Target, a YCII-related domain-containing protein from Actinomycetota: MPTYLVTYHGNGAPPATPEAQQQAMEAFGAWVASVGDAMVDPGAPLAASKSVSSSGSSDGPTSGRIAGYTLLRAADLDAAVQLVNNHPFISRGGTLQVSEAISIGA

Starting minibinder, 85 residues: SRAERELDIFAKMVYLFFMLFGAPSKEEREEFRRELREKVREMRERLRGIDDDISEEERRRIRKEIREEIFKFAREFMERMRARQ

The target site combines a helical face (Gln21, Ala24, Met25, Phe28, Val32), a loop from Asp41 to Pro45, strand residues Tyr8 and Ala67, and a patch around Phe89 and Arg92. The binder's first helix covers most of this largely nonpolar surface, while its third helix meets target Gln21, Met25 and Gly29.

All structures and effects come from computation, with interfaces judged by a score and not by experiment. Each design is compared with the template, the best sequence up to that point.

## Design 1: L16Y

What does L16Y do in the binder's first helix?

Result: The design is inferior by the score. Binder Leu16 packs against target Tyr8 and Pro45. Tyrosine keeps both, spreads along the adjoining loop and hydrogen bonds to the backbone of target Ala44 and Tyr69. These added contacts do not explain the decline, though burying a larger, more polar group may carry a cost.

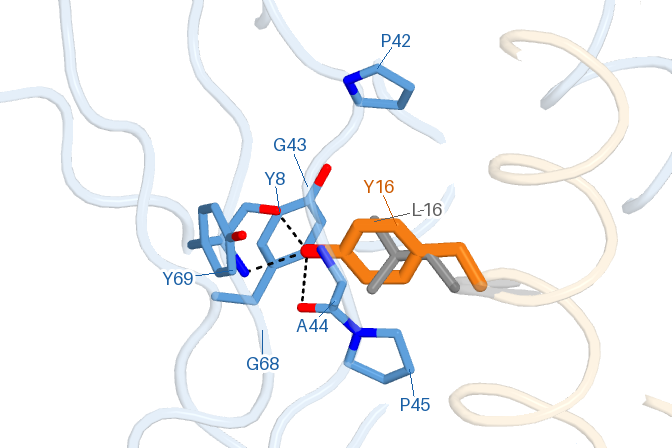
L16Y near target Tyr8, Ala44, Pro45 and Tyr69, with the old side chain gray, the new one orange and target residues blue. Only one of the repeated predictions is pictured each time, with dashes for its possible hydrogen bonds; the text goes by what most predictions agree on, which may be fewer bonds.

## Design 2: L16K

How does L16K fare at the same position?

Result: It is far inferior by the score. Leucine's packing on target Tyr8 and Pro45 gives way to a model with no reliable binding arrangement. A charge is probably hard to accommodate in this nonpolar spot.

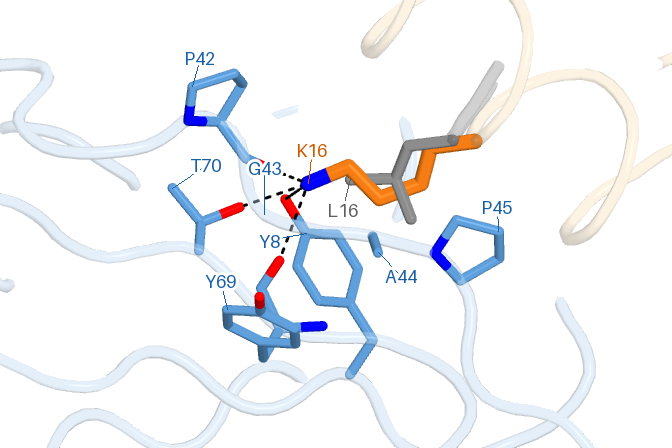
L16K with target Tyr8 and the Pro42 to Pro45 loop.

## Design 3: Y15F

What follows from Y15F, which removes a hydroxyl from the first helix?

Result: The design is superior by the score and becomes the template. Either ring rests on target Pro45, so the local contact does not explain the gain. Elsewhere, binder Ala23, Phe71 and Arg82 gain packing on target Pro14, Phe28 and Thr17, respectively, suggesting a subtly improved seating.

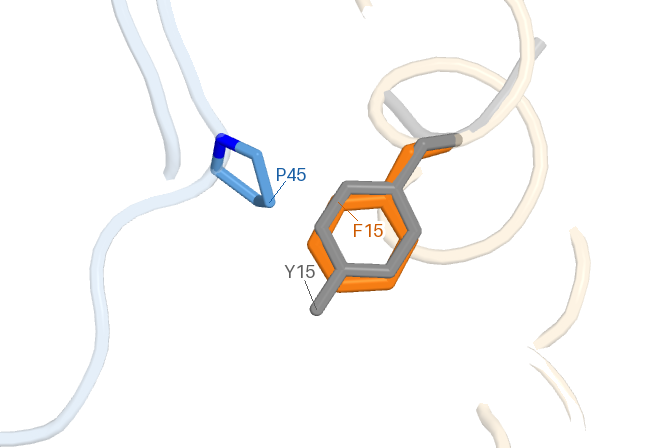
Y15F beside target Pro45.

## Design 4: G22I, A23Q and R82W

How do G22I, A23Q and R82W perform together?

Result: The combination is superior by the score, and all three replacements enter the template. At the end of the first helix, Ile22 packs on target Pro15 and Gln21, whereas glycine only grazes Pro14. In the following loop, Gln23 keeps alanine's contact with target Pro14 and adds a hydrogen bond to the Gly12 backbone.

In the third helix, Trp82 gives up arginine's hydrogen bonds to the backbone of target Pro15 and Thr17. It lies across Ala16, Thr17, Pro18 and Gln21 and keeps the bond to Gln21. Fuller coverage of this proline-rich region may help, but no single replacement can take the credit.

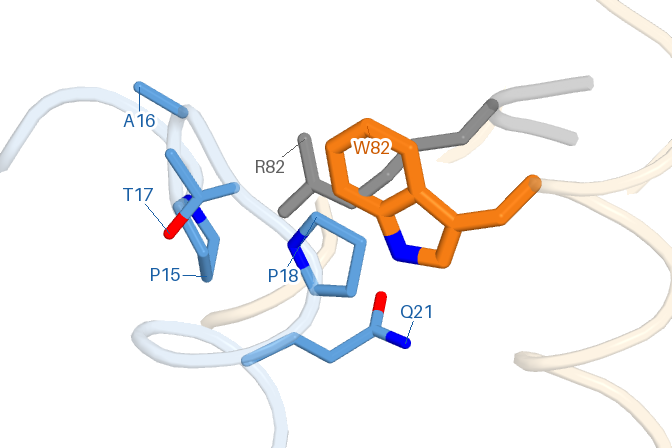
R82W against target Pro15 to Pro18 and Gln21.

## Design 5: F21Y

What happens when F21Y adds a hydroxyl near the end of the first helix?

Result: By the score, the design is inferior. Binder Phe21 packs on target His87, Pro88, Phe89 and Arg92. Tyrosine retains only Arg92 of these and turns toward Ala24 and Phe28, suggesting that the hydroxyl fits the original niche poorly.

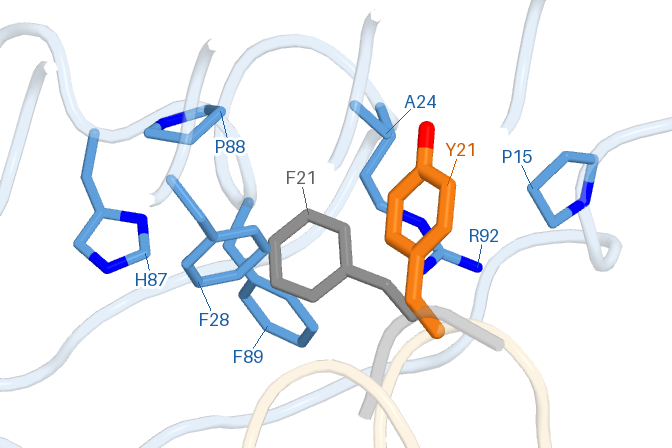
F21Y among target Ala24, Phe28, His87, Pro88, Phe89 and Arg92.

## Design 6: F17I

What is the effect of F17I in the first helix?

Result: This replacement is inferior by the score. Binder Phe17 spans target Ala24, Met25 and Phe28, while isoleucine reaches only Phe28. Binder Phe21 also gains target Phe28 and loses His87. The branched side chain may sit awkwardly against the target helix.

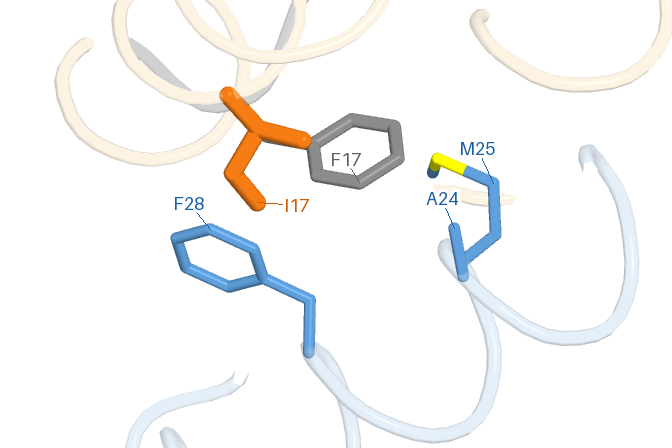
F17I facing target Ala24, Met25 and Phe28.

## Design 7: M13A

How does M13A, which shortens a first-helix side chain, compare?

Result: It is superior by the score and is carried forward. Binder Met13 touches target Phe28, Val32, Met39 and Pro42; alanine keeps only Phe28 and Pro42. Binder Arg67 meanwhile gains target Ala33. Methionine may crowd the interface, with the small, helix-favoring alanine letting the surfaces settle together.

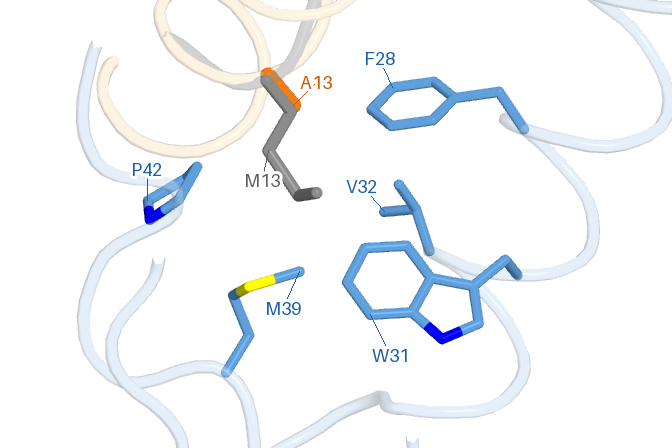
M13A near target Phe28, Val32, Met39 and Pro42.

## Design 8: A74L

What does A74L do in the third helix?

Result: The design is inferior by the score. Leucine packs on target Met25, which alanine scarcely reaches, but binder Trp82 loses its hydrogen bond to target Gln21. The added bulk may nudge the helix out of position.

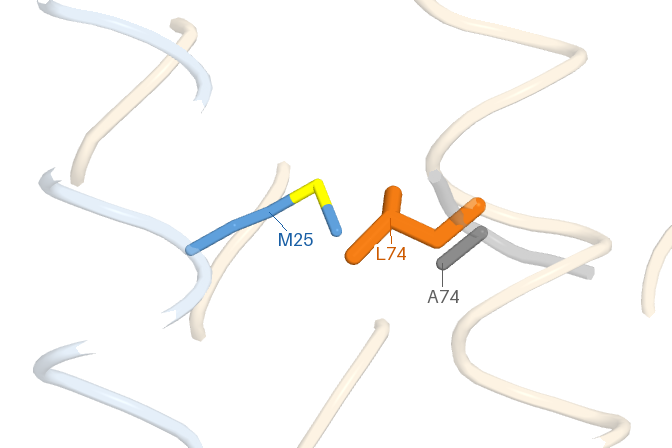
A74L beside target Met25.

## Design 9: L16F, F21S and R67I

What comes of combining L16F, F21S and R67I?

Result: Together they are far inferior by the score. Binder Phe16 keeps leucine's contacts and adds target Gly68. Ser21 trades all the packing on target His87, Pro88, Phe89 and Arg92 for a hydrogen bond to Arg92. In the third helix, Ile67 lacks arginine's contact with target Ala33. Losing the ring at position 21 is a plausible cause, but this design cannot separate the three effects.

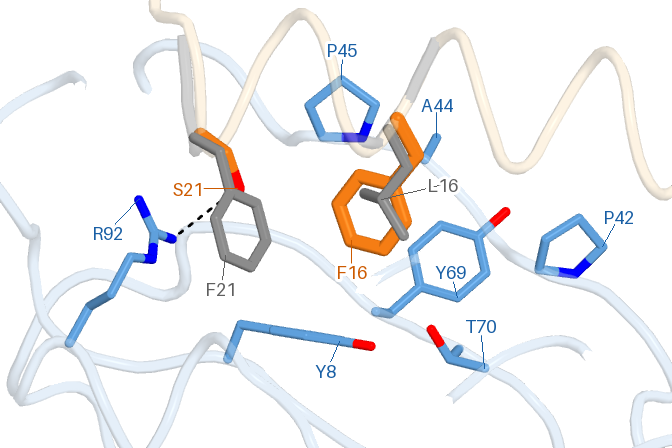
L16F and F21S with target Tyr8, Ala44, Pro45 and Arg92.

## Design 10: W82L

How does W82L fare near the binder's C-terminus?

Result: Leucine is inferior by the score. It still packs on target Pro18 and Gln21, but loses tryptophan's contacts with Ala16 and Thr17 and the hydrogen bond to Gln21. Farther away, the salt bridge from binder Arg59 to target Asp37 disappears, hinting that the broad ring helps position the whole helix.

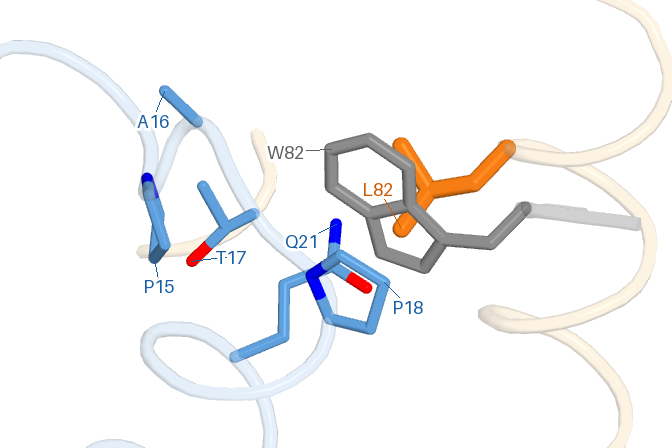
W82L near target Ala16, Thr17, Pro18 and Gln21.

## Design 11: F17R

What happens when F17R brings a charge to the first helix?

Result: The design is far inferior by the score. Arginine retains phenylalanine's packing on target Ala24, Met25 and Phe28 and adds a hydrogen bond to the Gln21 backbone. That bond probably cannot repay the cost of burying a charge. Binder Arg59 and Arg63 also lose their salt bridges to target Asp37.

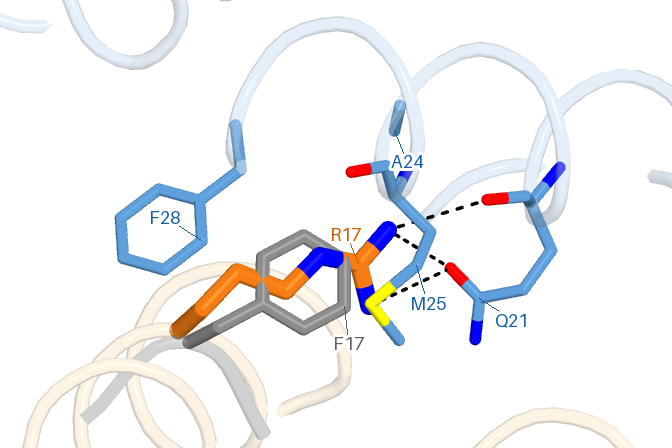
F17R with target Gln21, Ala24, Met25 and Phe28.

## Design 12: M78Y

What does M78Y change in the third helix?

Result: It proves inferior by the score. Both side chains pack on target Gln21, but with tyrosine present, binder Trp82 loses its packing and hydrogen bond there. The two rings may compete for space.

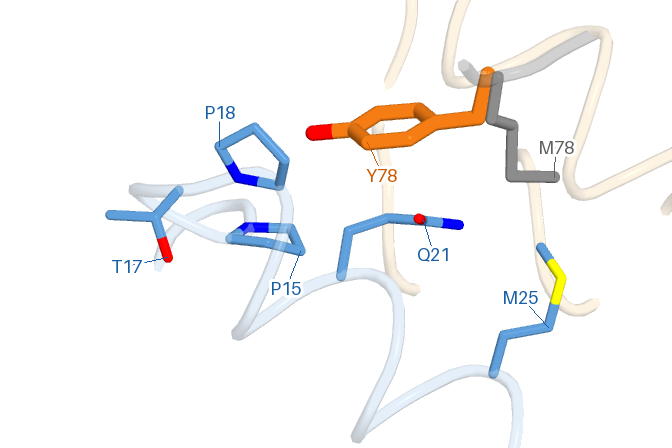
M78Y near target Pro18, Gln21 and Met25.

## Design 13: F21Y

How does F21Y behave now that the template carries Ala13?

Result: Again, the design is inferior by the score. This time tyrosine keeps target Pro88, Phe89 and Arg92, exchanges His87 for Ala24, and hydrogen bonds to the Phe89 backbone. Even with a partner, the hydroxyl seems to suit this niche less than an unsubstituted ring.

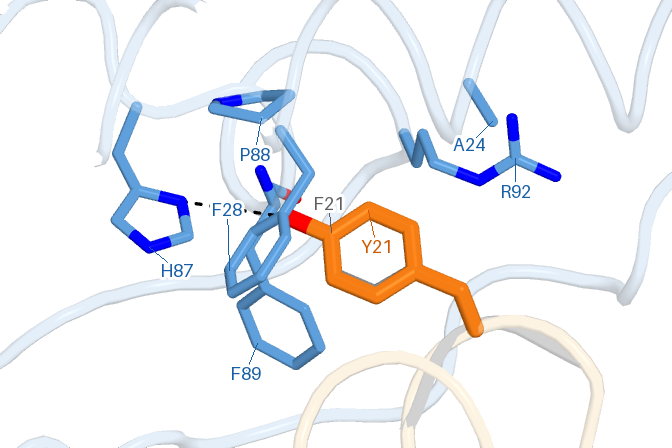
F21Y with target Ala24, His87, Pro88, Phe89 and Arg92.

## Design 14: F17A

What follows when F17A removes a ring from the first helix?

Result: The design is comparable by the score, and the template keeps Phe17. Alanine still touches target Met25 and Phe28 but loses Ala24. Binder Leu16 and Phe21 both gain target Phe28, and Phe21 also reaches Ala24. Neighbors apparently compensate, so the earlier declines with isoleucine and arginine more likely reflect shape and charge than the missing ring.

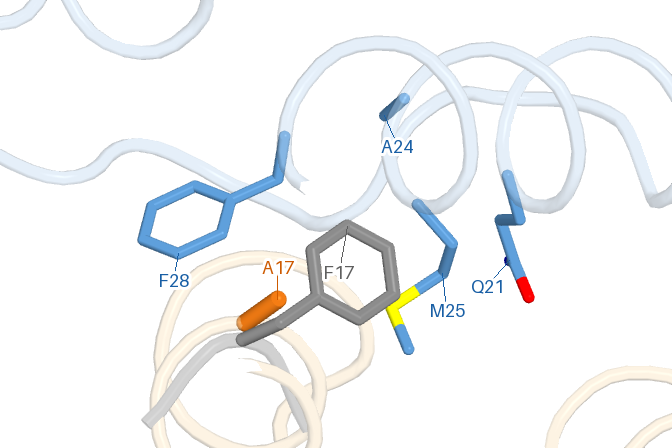
F17A facing target Ala24, Met25 and Phe28.

## Design 15: W82R

What does W82R, a return to the starting residue, do?

Result: The reversal is inferior by the score. Arginine keeps target Pro18 and the hydrogen bond to Gln21, but loses packing on Ala16, Thr17 and Gln21. Binder Ile22 also loses target Pro15. This isolates a benefit of tryptophan in the present template, probably from its broad, flat surface.

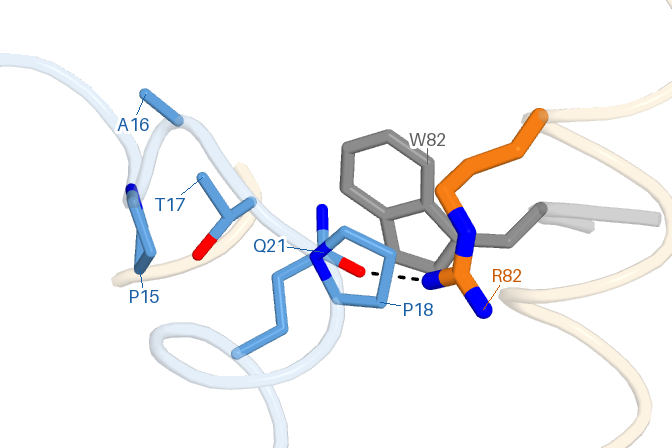
W82R against target Ala16, Thr17, Pro18 and Gln21.

## Design 16: R67A

How does R67A affect the third helix?

Result: The two designs are about equal by the score, so Arg67 stays. Alanine gives up the contact with target Ala33, while binder Met78 gains target Met25. The Ala33 contact appears dispensable.

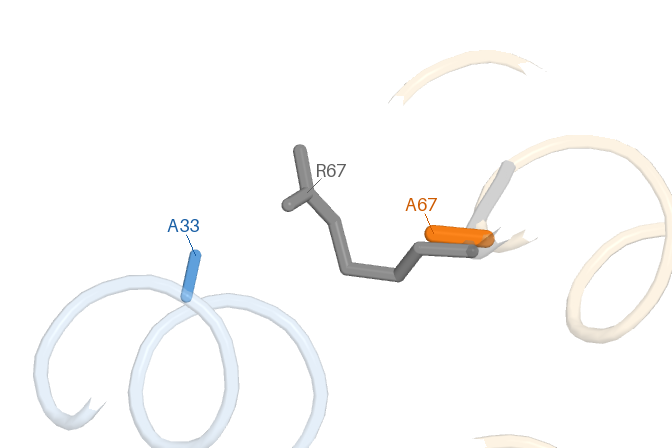
R67A opposite target Ala33.

## What the predictions favor

The best design overall is design 7, carrying M13A, Y15F, G22I, A23Q and R82W. It is far superior to the start by the score, and its interface is predicted with confidence.

Final sequence: SRAERELDIFAKAVFLFFMLFIQPSKEEREEFRRELREKVREMRERLRGIDDDISEEERRRIRKEIREEIFKFAREFMERMWARQ

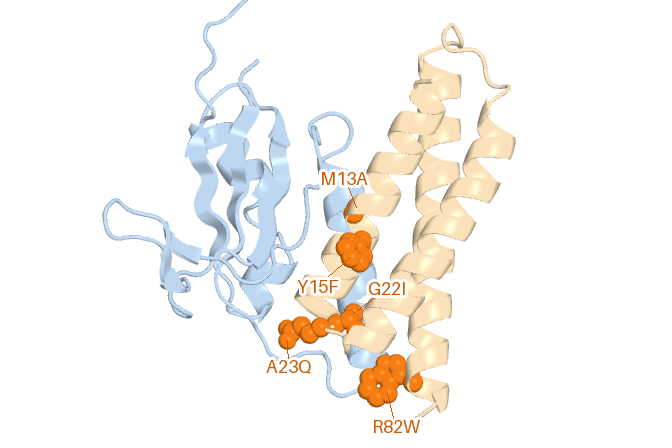
The final complex, with the target pale blue, the binder pale orange and side chains that differ from the start as orange spheres.

The predictions favor a largely nonpolar first helix: small Ala13 against target Phe28 and Pro42, Phe15 on Pro45, Leu16 between Tyr8 and Pro45, and Phe21 in the niche around Phe89. Binder position 17 accepts phenylalanine or alanine. In the third helix, Trp82 is preferred to leucine or arginine for covering target Ala16 to Pro18 and hydrogen bonding to Gln21.

Binder Ile22 and Gln23 extend the interface, though their separate contributions are untested. Also untested are the packing of binder Leu20 and Phe71 and the salt bridges from binder Lys12 to target Asp41 and from Arg59 and Arg63 to target Asp37.

The predictions disfavor positive charge at binder positions 16 and 17, tyrosine at 15, 16 and 21, isoleucine at 17, and added bulk at 74 or 78. Fit appears to matter more than extra contacts or hydrogen bonds.